User: The target is the beta-like region of a Rhodopseudomonas DNA polymerase: MHDAVADIADDVRLREAVRRLVTAAPVEEIILFGSRARGDHTEDSDFDLCVILNDDIAPGVFTPASLWEPISDLGLPIQIVPIRRSRFEAARHDRGSISHQIAHDGRVIY
The starting design is a 69-residue minibinder: MTKNERRAEEFREVDEEFDRRLEELGLSPSDQERAYDRYEFYISEAGGSGFDPDVYYEAIDLVFREFNR

Folding the sequences together gives this model.
Amino acid sequence: MHDAVADIADDVRLREAVRRLVTAAPVEEIILFGSRARGDHTEDSDFDLCVILNDDIAPGVFTPASLWEPISDLGLPIQIVPIRRSRFEAARHDRGSISHQIAHDGRVIY
Amino acid sequence: MTKNERRAEEFREVDEEFDRRLEELGLSPSDQERAYDRYEFYISEAGGSGFDPDVYYEAIDLVFREFNR
């Protein structure tokens, strides 16, 4: 069952996920992309978040696990794509890359 | 267990495997940093078109091939 109250609850949990990610890592931007950003999603669709990290972070400091752990209990189906700023900018014009999809379809939410 | 909790657990397992292989090789600190940098590269190149642990395990294999050659 889907209604406006459920949409508000999703927004609240998404905003909390953003808050936790920004607290956990030196995040430059968070971009919602994919079907939820385009508006062609279903109720079961992931919230696809690109987490752009600054380039000065030493390799291995932030890992997939370290970014997923703080948000794992929120109950939203979230998928995180972490990427450094320079790698995002280098790939965003490559039509086959995820960075191009994010730059084309994404909506900045942080 | 939620979908995100399952994903977090699977990511922990992948990261533990990467760390285990680093320890086996006894790499210098600078080579360890390079290994992590290459891990990040292969993960970002594979994209986030859905969580699939096999993508991350393949990335681990690709990284450590660079050190075995």
How does it sit on the target?

Advisor: All structures and binding outcomes here are computed, not measured. The binder's first helix lays N4, R7, A8 and F11 against target W68, with F11 also covering target P64 and A65. Binder K3 and R7 form salt bridges with target D46, and binder D15 hydrogen-bonds to target T63. On the second helix, Y36 and D37 rest on target P59, E40 pairs with target R84, F41 meets target R87, and S44 lies against target I83.

User: Does the A8M+D15E+E33R variant enhance binding to the target?

Advisor: Yes, it enhances predicted binding and becomes the reference, the design that further edits build on and are compared with. M8 still rests on target W68, while R33 only grazes target P59, as E33 does. E15 keeps the hydrogen bond to target T63 but leaves A65. The pose shifts, bringing binder R7 onto target Q79. No single edit can take the credit.

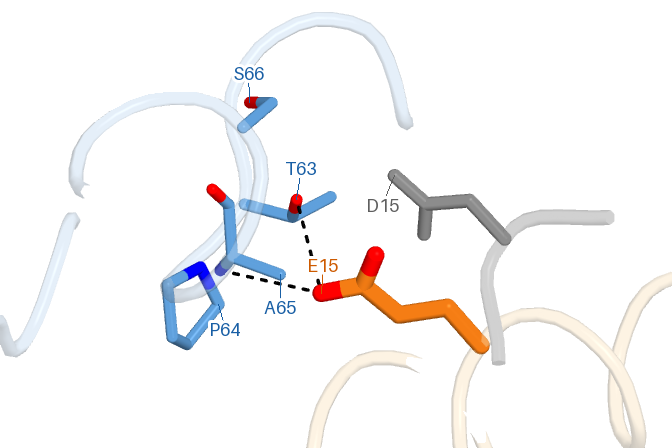
D15E is shown with the old side chain gray, the new one orange, and target T63, P64, A65 and S66 blue. Here and below, any dashes link polar atoms that lie close in one sampled model; only those that persist from model to model count as bonds in the text.

User: Would G50P strengthen how the binder grips the target?

Advisor: Yes, the modelled grip strengthens, and the edit is kept. Glycine in this binder loop hardly reaches target V81 and I98, whereas proline nestles against both and F33. Its ring probably fills a hydrophobic patch and may also stiffen the loop.

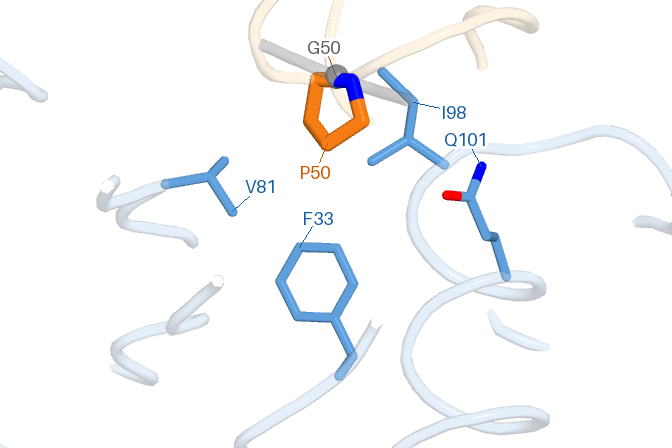
G50P is shown with target F33, V81, I98 and Q101.

User: What does R12M+Y36I do to affinity?

Advisor: It reduces predicted affinity, so the reference stands. Binder position 12 only skims the target either way. I36 holds target P59 but loses G60, and binder F11 slips off target P64. Thinner packing may be the cost, though neither edit is isolated.

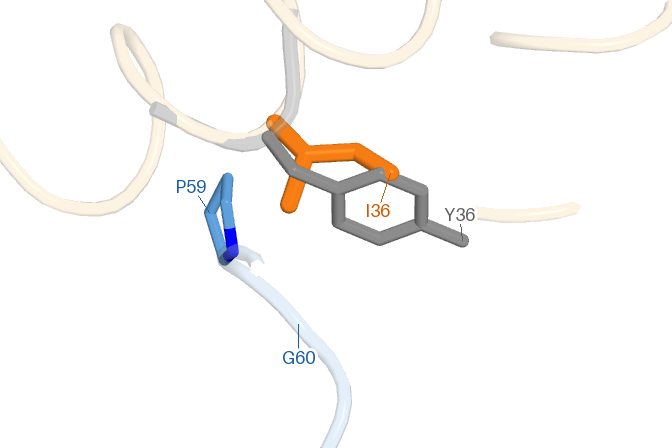
Y36I is shown with target P59 and G60.

User: Consider F11Y. Does it raise, lower or preserve binding?

Advisor: It lowers predicted binding and is dropped. Either ring lies on target P64, but binder N4 loses its hydrogen bond to target W68. The added hydroxyl may be poorly accommodated at this nonpolar spot.

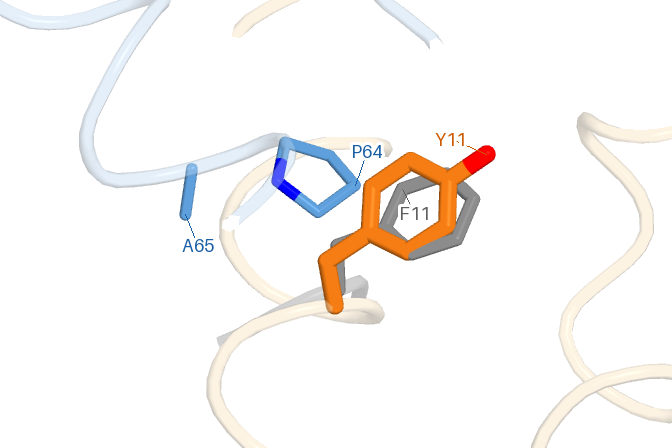
F11Y is shown with target P64 and A65.

User: How does E15D look for binding?

Advisor: Promising: computed binding improves, and the reference regains its original aspartate. Both acids hydrogen-bond to target T63, but the shorter one may seat the helix better, since binder Y56 now meets target P64.

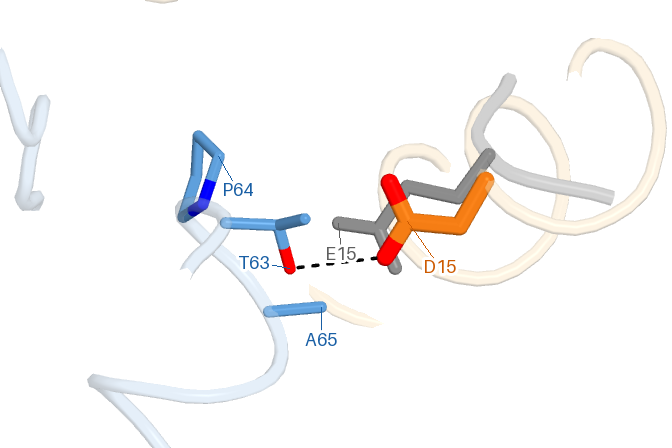
E15D is shown with target T63, P64 and A65.

User: Does R12L+E40D bind less or more avidly than the reference?

Advisor: Less avidly, by prediction, so it is set aside. L12 settles onto target A65. D40 retains the salt bridge to target R84 but gives up the hydrogen bond to its backbone and the packing against target R84 and R87. The shorter reach is a plausible cause, though R12L could contribute.

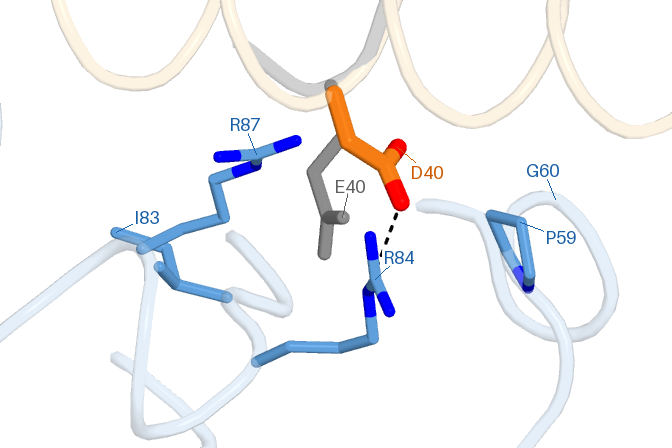
E40D is shown with target P59, G60, I83, R84 and R87.

User: Does the F51K variant enhance binding?

Advisor: No, it reduces predicted binding, and F51 stays. This loop phenylalanine spreads across target F33, D48, Q79, I80 and V81. Lysine gains a salt bridge to target D48 but abandons F33, I80 and V81, suggesting that the charge pair cannot replace hydrophobic coverage.

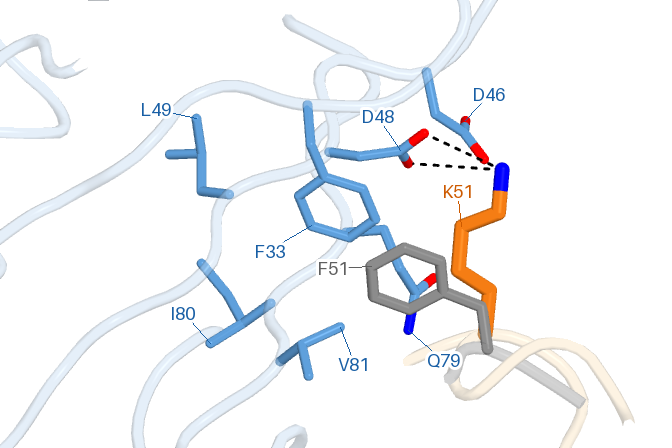
F51K is shown with target F33, D48, Q79, I80 and V81.

User: Would K3S+F11L+E40R strengthen the grip?

Advisor: No, the predicted grip is far weaker, and the variant is discarded. It has no reliable placement, so its contacts are unknown. E40R puts a positive charge where the binder pairs with target R84, and F11L removes the ring on target P64. Either could matter, while binder K3 has only a glancing contact with target D46 to lose.

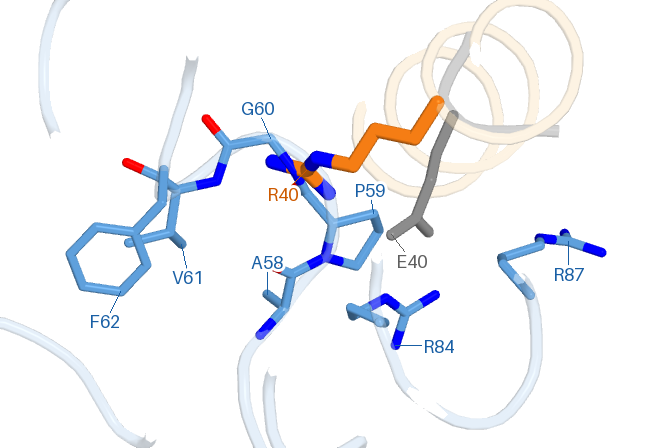
E40R is shown with the variant laid onto the reference's pose, near target P59, G60, R84 and R87.

User: What does S44H do to affinity?

Advisor: It leaves predicted affinity about the same, so S44 remains. In the reference, serine only brushes the target around R87 and S99. Histidine leans on target V81 and I83 and bonds to the backbone at P82 and I98, but binder P50 loses target F33, perhaps offsetting the gain.

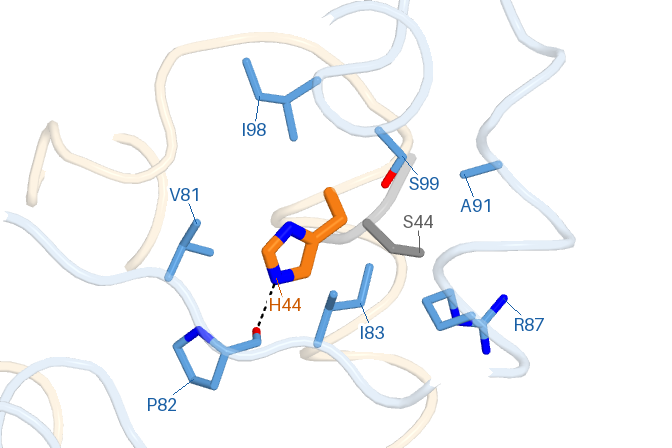
S44H is shown with target V81, P82, I83 and I98.

User: Consider D15N. Does it raise, lower or preserve binding?

Advisor: It lowers computed binding and is not kept. Both residues touch and hydrogen-bond to target T63, so the contacts don't explain it. A negative charge may suit the start of the target helix at P64.

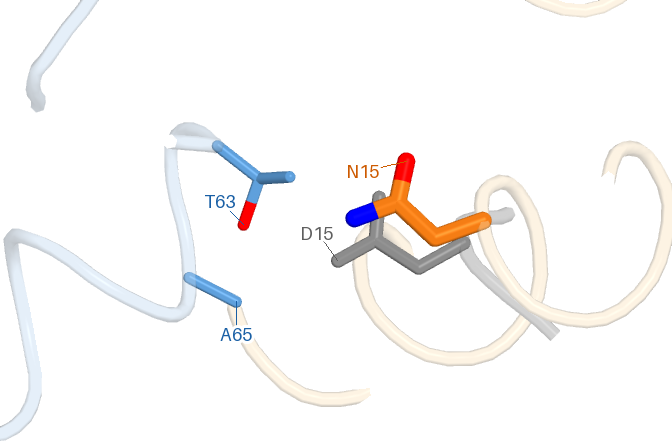
D15N is shown with target T63 and A65.

User: How does N4A look for binding?

Advisor: Unremarkable, with predicted binding roughly level and the reference unchanged. N4 hydrogen-bonds to target W68 and the I78 backbone and touches P77, whereas alanine makes no lasting contact. Those interactions apparently bring little net benefit.

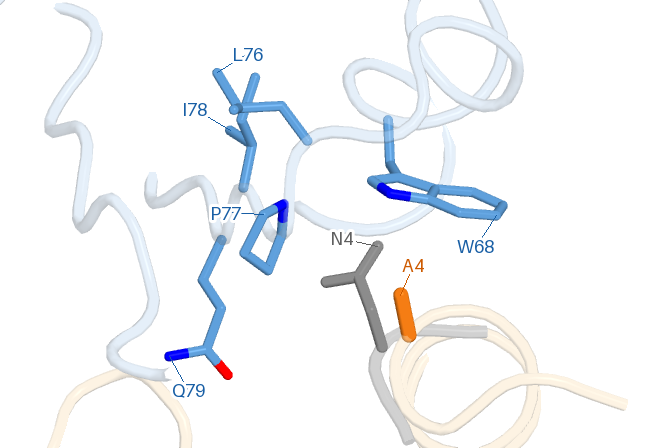
N4A is shown with target W68, P77 and I78.

User: Does F11D bind less or more avidly than the reference?

Advisor: Far less avidly in the prediction, so F11 stays. Aspartate touches target A65 instead of P64, binder Y56 also leaves that proline, and binder N4's hydrogen bonds rearrange. A charged group probably pays heavily for shedding water against this nonpolar surface.

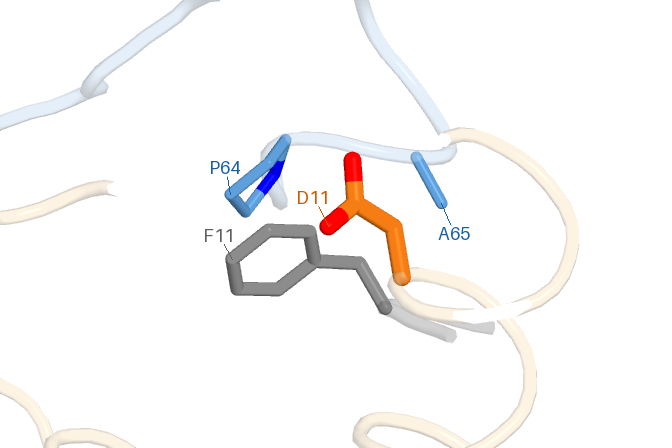
F11D is shown with target P64 and A65.

User: Does the D15T+Y36P+E40Q variant enhance binding?

Advisor: No, it greatly reduces predicted binding and is dropped, with no dependable pose to interpret. The edits remove the acids facing target T63 and R84 and replace the ring on target P59 and G60 with proline, which can distort a helix. Their shares of the loss are unknown.

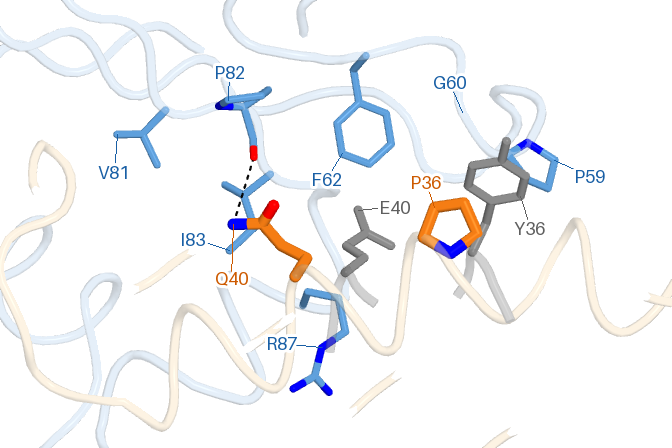
Y36P+E40Q is shown with target P59, G60, I83 and R87.

User: Would S44Q+F51Y strengthen the grip?

Advisor: No, the modelled grip weakens sharply, and neither edit is kept. Q44 goes beyond serine's light contacts to rest on target I83 and hydrogen-bond to S99. Y51 bonds to target D48 but loses I80 and V81. That echoes F51K and suggests lost hydrophobic contact, although S44Q may share the blame.

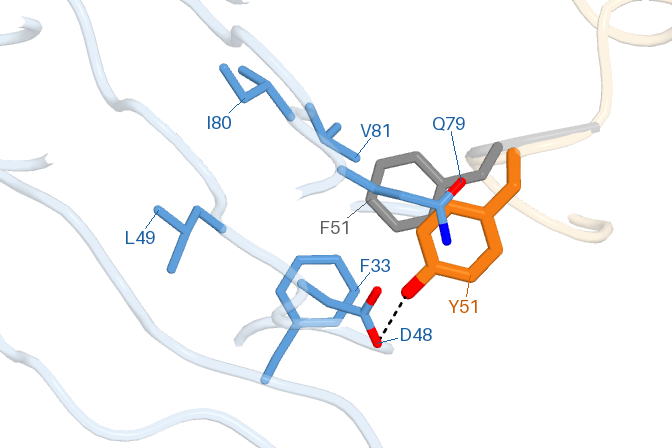
F51Y is shown with target F33, D48, Q79, I80 and V81.

User: What does S44T do to affinity?

Advisor: It leaves expected affinity essentially alone, and the reference keeps serine. Threonine fits more closely against target I83 and R87, while binder P50 loses target F33. As with histidine, extra bulk seems to trade one contact for another.

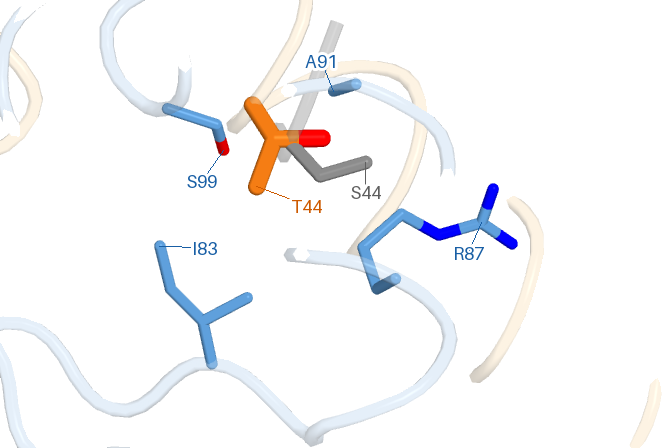
S44T is shown with target I83, R87, A91 and S99.

User: Consider Y36K+F41R. Does it raise, lower or preserve binding?

Advisor: It raises predicted binding, and both edits enter the reference. K36 covers target P59 and G60 as tyrosine does. R41 still lies along target R87, despite their like charges. Binder S44 gains hydrogen bonds to target S99 and the R87 backbone, so the second helix may sit better, but neither edit can be credited alone.

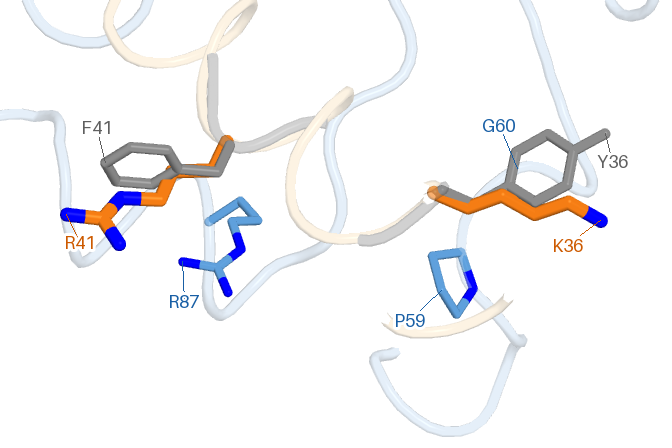
Y36K+F41R is shown with target P59, G60 and R87.

User: How does M8A look for binding?

Advisor: Poor; predicted binding deteriorates greatly, and the reference holds. Either residue touches target W68. Farther away, binder D37 loses its salt bridge to target R84, and binder S44 loses backbone hydrogen bonds with target R87 and S99. The smaller side chain may alter how the whole binder sits.

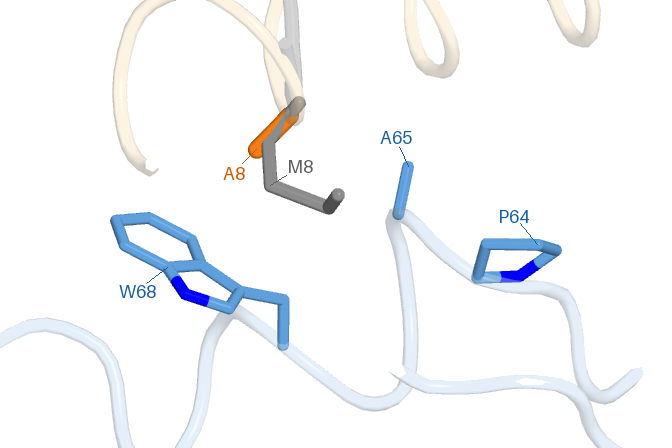
M8A is shown with target P64, A65 and W68.

User: Does N4S+M8A bind less or more avidly than the reference?

Advisor: More avidly, as modelled, and it becomes the reference. S4 and A8 both rest on target W68, without asparagine's hydrogen bonds to target W68 and I78. The distant bonds lost with M8A alone survive. Since those variants differ only by N4S, serine is favored alongside A8, perhaps because it lets the helix settle without disturbing the other contacts.

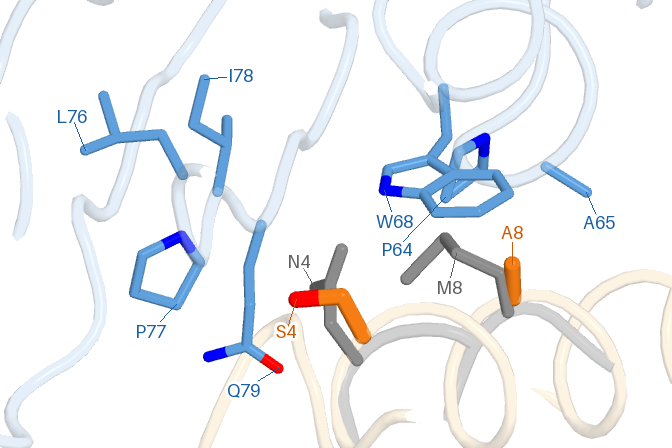
N4S+M8A is shown with target P64, A65, W68, P77 and I78.

User: Does the E5R+R7S+F51S variant enhance binding?

Advisor: No, predicted binding falls steeply, and the variant is rejected. R5 only grazes target W68, where E5 packs. S7 loses arginine's salt bridge to target D46 and hydrogen bond to Q79. S51 retains only target Q79 from phenylalanine's broad footprint. Binder D37 and S44 also lose bonds, so several losses probably add up.

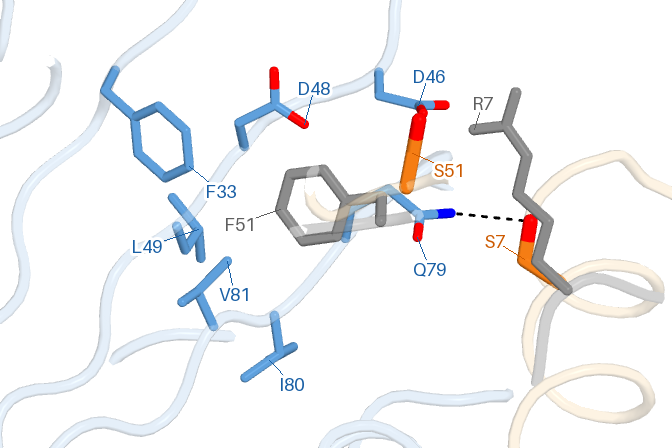
R7S+F51S is shown with target F33, D46, D48, Q79, I80 and V81.

User: Which design is best overall?

Advisor: The one carrying N4S+E33R+Y36K+F41R+G50P relative to the start. Its predicted binding is far better than the starting design's, and its interface is modelled with confidence.
Its sequence is: MTKSERRAEEFREVDEEFDRRLEELGLSPSDQRRAKDRYERYISEAGGSPFDPDVYYEAIDLVFREFNR

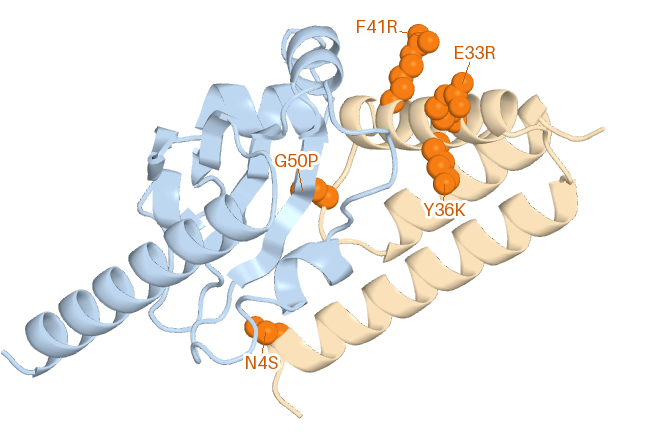
The whole final complex is shown with the target pale blue, the binder pale orange, and side chains that differ from the start as orange spheres.

User: What does this target want from a binder?

Advisor: The predictions favor hydrophobic rings at the main anchors: binder P50 on target F33, V81 and I98, binder F51 across target F33, I80 and V81, and binder F11 on target P64 and A65. Beside target W68, they favor small residues at binder positions 4 and 8 together.

Around these, the favored design has aspartate at binder position 15 for target T63, in preference to glutamate or asparagine. It pairs binder K3 and R7 with target D46, and binder D37 and E40 with target R84, though no variant isolates those charges. Binder K36 and R41 are favored as a pair, lying on target P59 and R87, and serine suffices at binder position 44 for bonding to target S99.

The predictions argue against polar or charged replacements for binder F11 and F51, even ones that add a bond, and against shrinking M8 while N4 remains. On weaker evidence from combined edits, they also discourage proline in the binder's second helix and shortening, neutralizing or reversing the charge of its E40.